User: I have a nanobody designed against an Hpt domain-containing protein from Phaeodactylibacter luteus.

The target is: MPAAKRLKPLPANCNGNITWPPKKGANKPKMSDFEHKKNVLFNLEDLAELVGGDTDMIREILALFLQETPQTLRYLNAAIEQEDYAAMYQAAHKLKSSLKLLKAEAALQLALQTEEEAKKPEERAVGKIRALARALEERTKETIGAIQQSGILQ

The starting nanobody is: QVQLAESGGGLVQAGGSLRLSCAASGRLDDYLLLGWFRQAPGKERDFVAGIVVGYDATYYADSVKGRFTITRDNYKNTLYLQMDSLKPEDTAVYYCKGLRSGSGSVGSTSVWGQGTLVTVSS

In silico complex, binder last:
């Protein structure tokens, strides 16, 4: 048989969840798995399955995330300045999809809240959305930083 | 209940072309990932082509680059695989796969079609 292309293994810290330290607080026993998911910065299992474990393709997909996500965050911030709730929804929805793809649960919950608030704005919604967007950006930068520190993109 | 349904397989001469279709139940924009895989007799299931939906970015296995094209039609909720310059080595059952995004905080679900047979004769 002809030799198959040999794939470089991903670094060991990319084979599972990369987590944010959990906040101190009381946990119910059945909530432990749920609380753990909220701390995940990224997980590559779904991407690896899609491309048959091709590490070069995983690197390309992650490079797209790093390139596109700051642009989407800038678009969200501009939509907030214009009080354009439809544009806020579009940006939050796109961030949500990207964060779900990477299982970036720490940021995903904020993207979900931002999306929901933009879809059905209540009184003083823009102030609430601005606060959510600030937190979303912070958690998303942590995911970006974790990817960059992982060595995957080298 | 069927979520992805492939069609368009058949017998074709080497050098010929086929187009496979994968009809999704629901909207293609509800997927995070869409792709095609194939399984030749006695072999493991191999990646053929994929789309990262949010970026509209396409990816191909080296063995099919330049011969196969993955596309989608959001109006018809259908994923396509155009296969040109077919070789006997392309003989396989072809599977459509999707990573479907759950609503809200619900996680994502990996779904497979049931496959369509492509036979490429010499």
């Amino acid at each position: 048989m002809p030799a198959a292309k040999r794939l470089k293994p991903l670094p060991a810290n990319c084979n599972g969840n990369i987590t944010w330290p959990p906040k101190k607080g009381a946990n119910k026993p059945k909530m432990s798995d749920f609380e753990h998911k909220k701390n995940v910065l990224f997980n590559l299992e779904d991407l690896a399955e899609l491309v048959g474990g091709d590490t070069d393709m995983i690197r390309e997909i992650l490079a797209l995330f790093l390139q596109e996500t700051p642009q989407t965050l800038r678009y969200l911030n501009a939509a907030i300045e214009q009080e354009d709730y439809a544009a806020m929804y579009q940006a939050a929805h796109k961030l949500k999809s990207s964060l779900k793809l990477l299982k970036a649960e720490a940021a995903l919950q904020l993207a979900l809240q931002t999306e929901e608030e933009a879809k059905k704005p209540e009184e003083r919604a823009v102030g609430k959305i601005r606060a959510l967007a600030r937190a979303l950006e912070e958690r998303t930068k942590e995911t970006i930083g974790a990817i960059q520190q992982s060595g995957i993109l080298q | 209940q069927v979520q992805l349904a492939e069609s368009g397989g058949g017998l074709v001469q080497a050098g010929g072309s086929l187009r496979l279709s994968c009809a999704a139940s629901g909207r293609l924009d509800d997927y995070l990932l869409l792709g095609w895989f194939r399984q030749a007799p006695g072999k493991e299931r191999d990646f053929v082509a994929g789309i990262v939906v949010g970026y509209d970015a396409t990816y191909y296995a080296d063995s099919v680059k330049g011969r196969f094209t993955i596309t989608r039609d959001n109006y018809k909720n259908t994923l396509y695989l155009q296969m040109d310059s077919l070789k006997p080595e392309d003989t396989a059952v072809y599977y459509c796969k999707g990573l479907r995004s759950g609503s809200g905080s619900v996680g994502s679900t990996s779904v497979w079609g049931q496959g369509t047979l492509v036979t490429v004769s010499s």

How does it sit?

Reply: It lies against the target's helices. Numbering each chain sequentially, binder L33 in CDR1 and framework F37 and F47 gather around target L50, while binder L32 meets target S97, K100 and L101. CDR2 covers target I61, L64 and F65, and CDR3 hydrogen bonds to target K100. The structures and all shifts in binding discussed here come from computation, not experiment.

User: What does L33V+L34I do?

Reply: In CDR1, L33 touches target D46, L50 and L101, and L34 grazes L50. The variant underperforms the starting design in silico. V33 loses target D46 and I34 makes no lasting contact, so valine may be too short here.

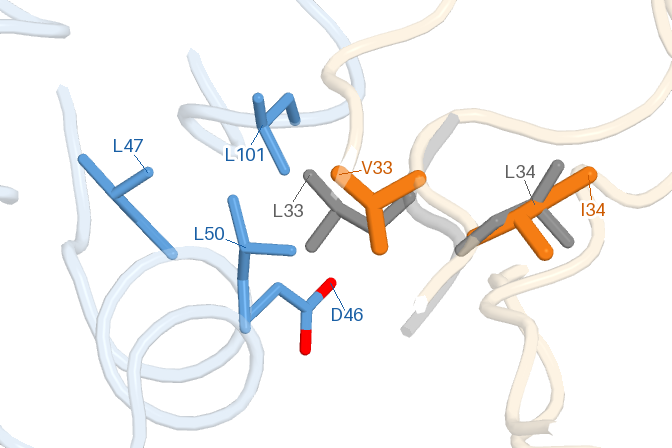
L33V+L34I near target D46, L50 and L101, with old side chains gray, new ones orange and target residues blue. Each close-up shows one of several predicted models, with close polar atoms joined by dashes; the text counts only contacts that most of the models share.

User: And K97L+G104L?

Reply: In CDR3, K97 forms a salt bridge with target E49, and G104's backbone bonds to target K100. The pair is expected to hurt badly. No reliable pose emerges, though lost charge pairing or a crowded loop could be responsible.

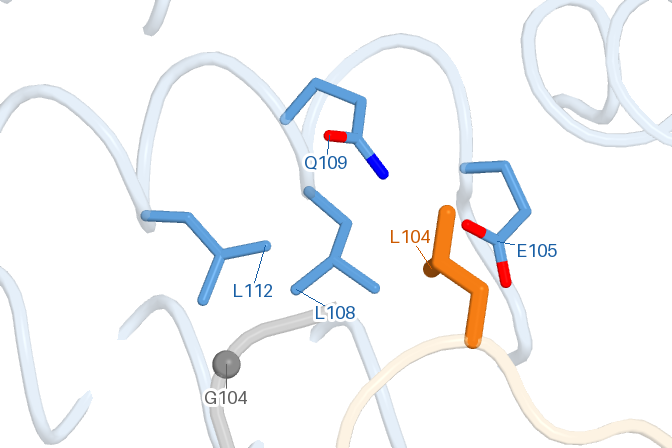
G104L laid onto the earlier pose, near target E105, L108, Q109 and L112.

User: What about V106P+G107E?

Reply: In CDR3, V106 brushes target K100 and G107 has no consistent partner. This variant is predicted to be beneficial and becomes the reference. P106 rests against target L108 and L112, E107 grazes K100, and binder S105 gains a backbone bond to that lysine. Proline may steady the loop, while glutamate suits a positive neighbor.

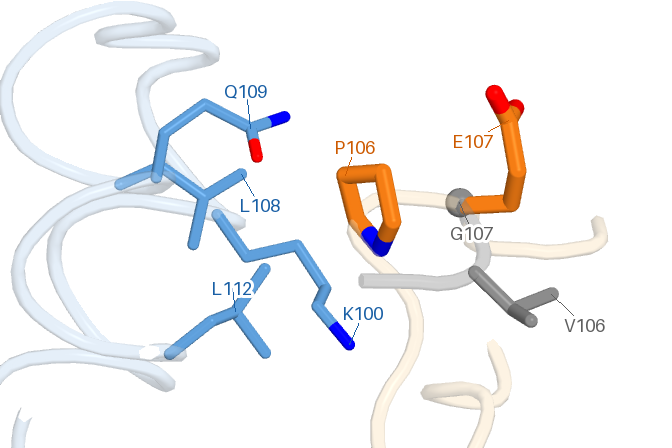
V106P+G107E, with the old binder laid onto the new pose, near target K100, L108 and L112.

User: How does L33F+A57S fare?

Reply: L33 touches target D46, L50 and L101, and A57 in CDR2 skims target L64. The pair is expected to help and joins the reference. F33 concentrates on target L50, which binder K97 and L99 now also touch, while S57 still skims L64. Binder E107 gains a backbone bond to target K100, though binder Y55 loses its bond to target S98. Better burial of L50 is a plausible reason.

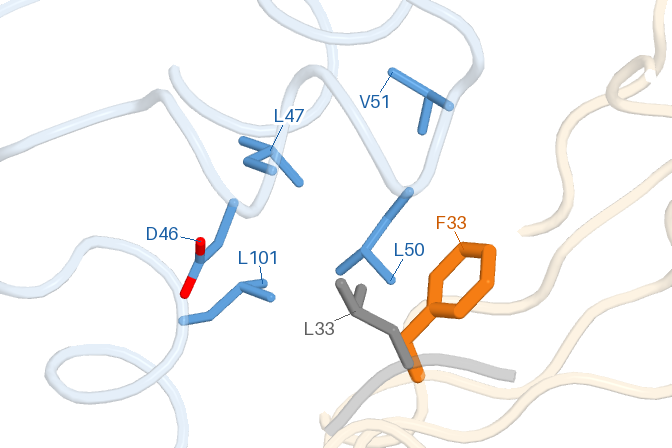
L33F among target D46, L50, V51 and L101.

User: What happens with F33P+G102K?

Reply: F33 lies against target L50, and G102 in CDR3 bonds through its backbone to target K100. In silico, the variant underperforms by a wide margin. The pose shifts: P33 touches target L50 and L101, K102 only grazes Q109 and L112, and binder L32 loses its packing. Proline may distort CDR1, or target K100 may repel the added lysine.

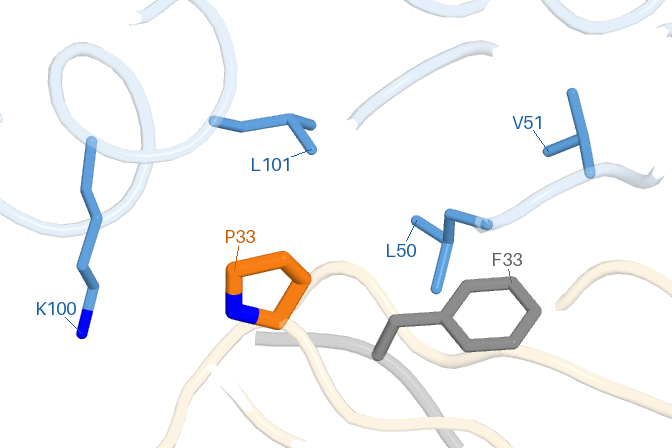
F33P near target L50, V51, K100 and L101.

User: And L32T+Y55N?

Reply: L32 contacts target S97, K100 and L101, while Y55 in CDR2 covers target L64, F65 and E68. The change is predicted to be strongly deleterious, with no dependable pose. Both replacements are smaller and more polar, probably giving up hydrophobic contact.

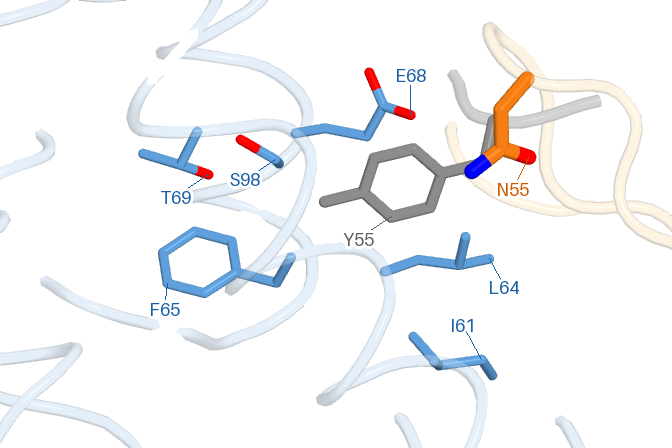
Y55N laid onto the earlier pose, near target L64, F65 and E68.

User: What of Y55N+S105G?

Reply: Y55 covers that same patch, and S105's backbone bonds to target K100. This is expected to hurt severely, and the binding mode is again uncertain. The shared Y55N casts suspicion on losing the ring, though glycine could also loosen CDR3.

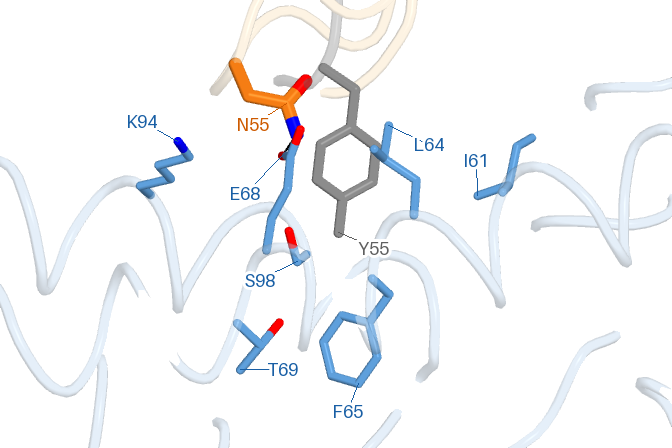
Y55N near target L64, F65, E68 and S98.

User: How about F33M+G102N?

Reply: F33 touches target L50, and G102 bonds to target K100. The pair is predicted to be neutral, so the reference stands. M33 reaches target L47, L50 and L101, and N102 keeps the backbone bond. A long hydrophobic chain can apparently replace the ring, and position 102 need not be glycine.

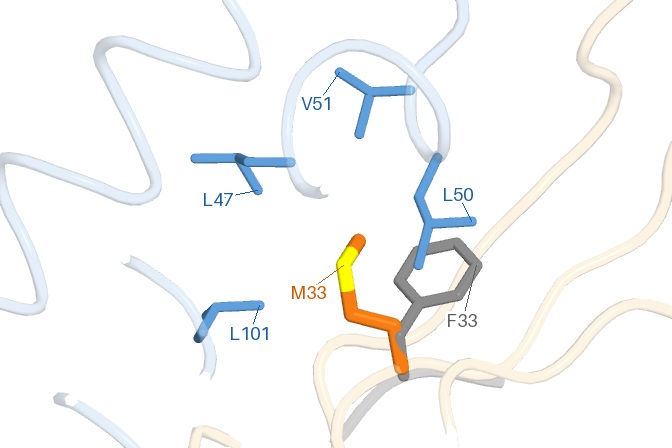
F33M among target L47, L50, V51 and L101.

User: What does Y55R+K97I do?

Reply: Y55 lies over target L64, F65 and E68, and binder K97 touches target L50. The variant underperforms heavily in silico and yields no trustworthy pose. Arginine may suit the partly hydrophobic patch poorly, or isoleucine may be a poor substitute for the flexible lysine.

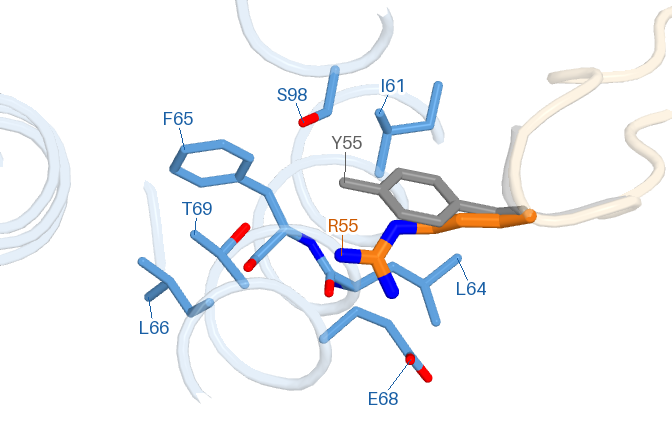
Y55R laid onto the earlier pose, near target L64, F65 and E68.

User: And Y55F+S101T?

Reply: Y55 has those same partners, and S101 in CDR3 hydrogen bonds to target K100. These mutations are expected to hurt. F55 keeps the patch and adds target S98, and T101 keeps the bond, but binder E107 loses its own to K100. The neutral variant lost that bond too, so the contacts leave this result unexplained.

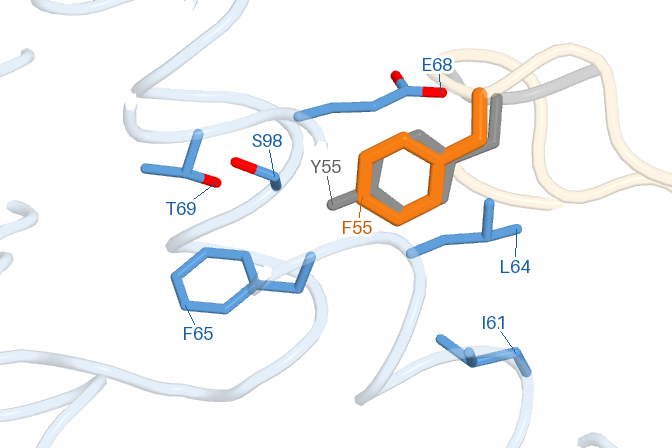
Y55F beside target L64, F65, E68 and S98.

User: What about S101G+P106V?

Reply: S101 bonds to target K100, and P106 sits against target L108 and L112. The combination is predicted to be deleterious. G101 and V106 make only glancing contacts, and binder E107's bond to target K100 goes. Losing the serine hydroxyl and the rigid proline together probably loosens the loop's hold.

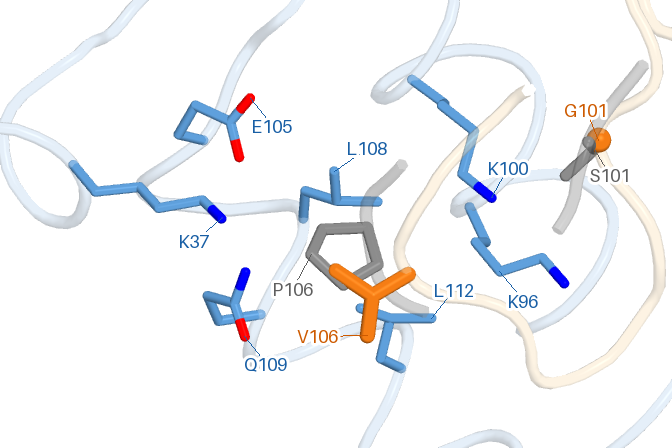
S101G+P106V near target K100, L108, Q109 and L112.

User: How does L32N+P106L do?

Reply: L32 meets target S97, K100 and L101, and P106 meets target L108 and L112. The variant underperforms the reference in silico. N32 hydrogen bonds to target S97, while L106 moves to target D46, E49 and L50. Binder S101 and E107 both let go of target K100, suggesting an unfavorable rearrangement of CDR3.

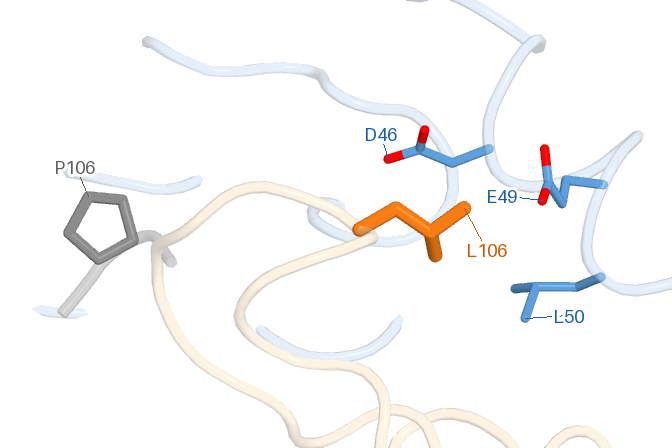
P106L, with the old binder laid onto the new pose, near target D46, E49 and L50.

User: And L32Q+F33Y?

Reply: L32 touches target S97, K100 and L101, and F33 touches target L50. Together the mutations are expected to hurt. Y33 adds a bond to target L50's backbone, but Q32 loses L101, and binder G102 and E107 lose their bonds to target K100. Polar groups may be poor replacements beside these leucines.

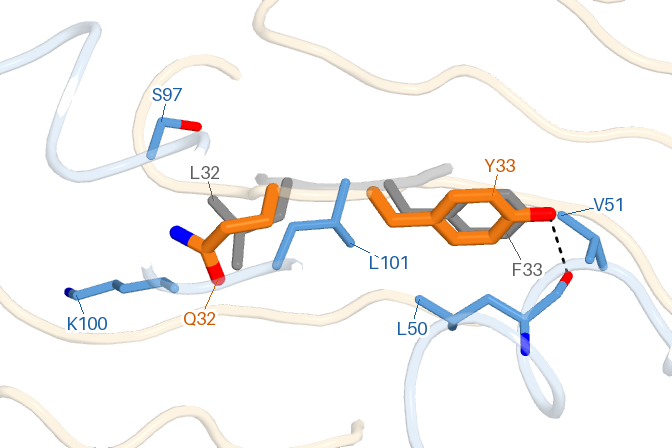
L32Q+F33Y near target L50, S97, K100 and L101.

User: What happens with Y55W+Y59L?

Reply: In CDR2, Y55 covers target L64, F65 and E68, and Y59 covers target M57, E60 and I61. The predicted effect is strongly deleterious. W55 keeps its patch and bonds to target S98, but L59 loses M57. Binder K65 pairs with target E60, while binder D62 nears the like-charged target D56. Lost coverage and repulsion may outweigh the gains.

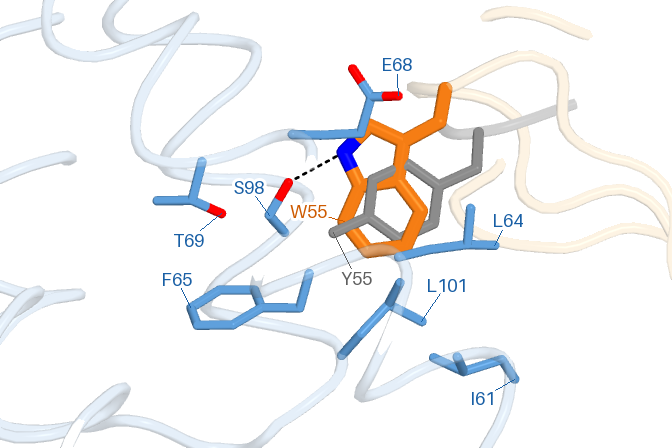
Y55W beside target L64, F65, E68 and S98.

User: What of L32T+V52T?

Reply: L32 contacts target S97, K100 and L101, and V52 in CDR2 contacts target I61. In silico, this underperforms. Target L101 passes from binder position 32 to T52, and binder Y55 slips off target L64. New hydrogen bonds appear elsewhere but seemingly cannot repay the poorer hydrophobic fit.

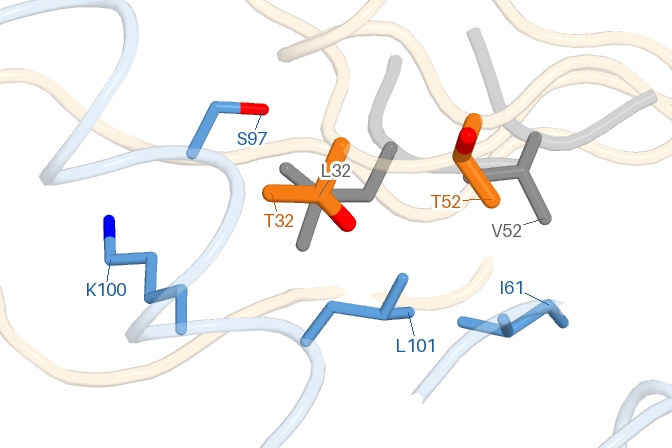
L32T+V52T near target I61, S97, K100 and L101.

User: How about V53I+P106E?

Reply: V53 in CDR2 has no regular target partner, while P106 touches target L108 and L112. The pair is expected to make little difference and is not kept. I53 stays out of contact and E106 only grazes target K100, whose backbone partners now include binder G104 instead of S105 and E107. Proline's packing thus seems dispensable, perhaps because glutamate suits the nearby lysine.

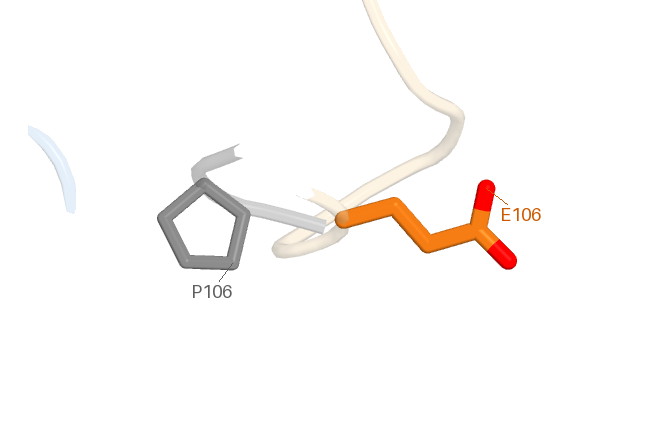
P106E, with the old binder laid onto the new pose and no target residue close enough to draw.

User: And G54F+G102E?

Reply: G54 in CDR2 skims target K94, and G102's backbone bonds to target K100. The variant outperforms in silico and becomes the reference. F54 settles against target S97, S98 and L101, binder Y55 gains target K94, and E102 keeps the backbone bond. The ring probably fills unused space and the acid may complement K100, but their shares cannot be separated.

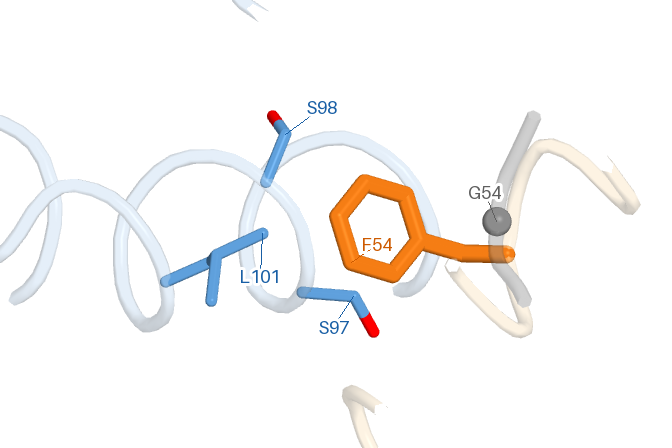
G54F against target S97, S98 and L101.

User: What does L32F+Y59F do?

Reply: L32 touches target S97, K100 and L101, and Y59 touches target M57, E60 and I61. This is expected to hurt considerably. F59 keeps its partners, but F32 loses target K100. Binder F54 leaves target L101, binder F37 leaves target L50, E102's bond breaks, and binder D62 nears the like-charged target D54. A ring at 32 may crowd its neighbors, though the missing hydroxyl at 59 could also matter.

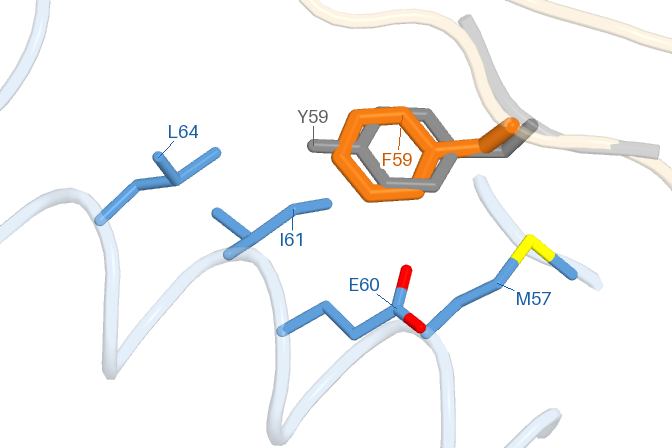
Y59F beside target M57, E60, I61 and L64.

User: Which design comes out best, then?

Reply: The reference carrying L33F+G54F+A57S+G102E+V106P+G107E, which far outperforms the start in silico and has a confidently modelled interface.

Its sequence is: QVQLAESGGGLVQAGGSLRLSCAASGRLDDYLFLGWFRQAPGKERDFVAGIVVFYDSTYYADSVKGRFTITRDNYKNTLYLQMDSLKPEDTAVYYCKGLRSESGSPESTSVWGQGTLVTVSS

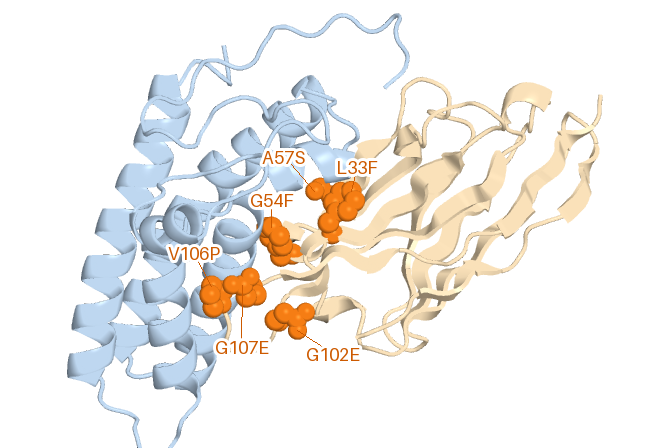
The whole final complex, with the target pale blue, the binder pale orange and side chains that differ from the start as orange spheres.

User: What does this target want from a binder?

Reply: The predictions favor hydrophobic coverage of its helices, although paired mutations make each position's role an inference. Target L50 is surrounded by binder F33, F37, F47, K97 and L99, with phenylalanine or methionine suiting position 33. Target S97 and L101 favor leucine at binder position 32 and phenylalanine at 54. Binder V52, Y55 and Y59 cover the stretch from target M57 to E68.

Target K100 favors hydrogen bonds from binder S101 and the CDR3 backbone, with glutamates welcome at 102 and 107. At binder position 106, proline or glutamate fares better than valine or leucine.

The predictions argue against replacing binder L32, Y55, Y59, K97 or S101, since every variant that does so underperforms, even with conservative substitutions. They also disfavor short side chains at 33, positive charge at 102, and trading hydrophobic packing for extra hydrogen bonds.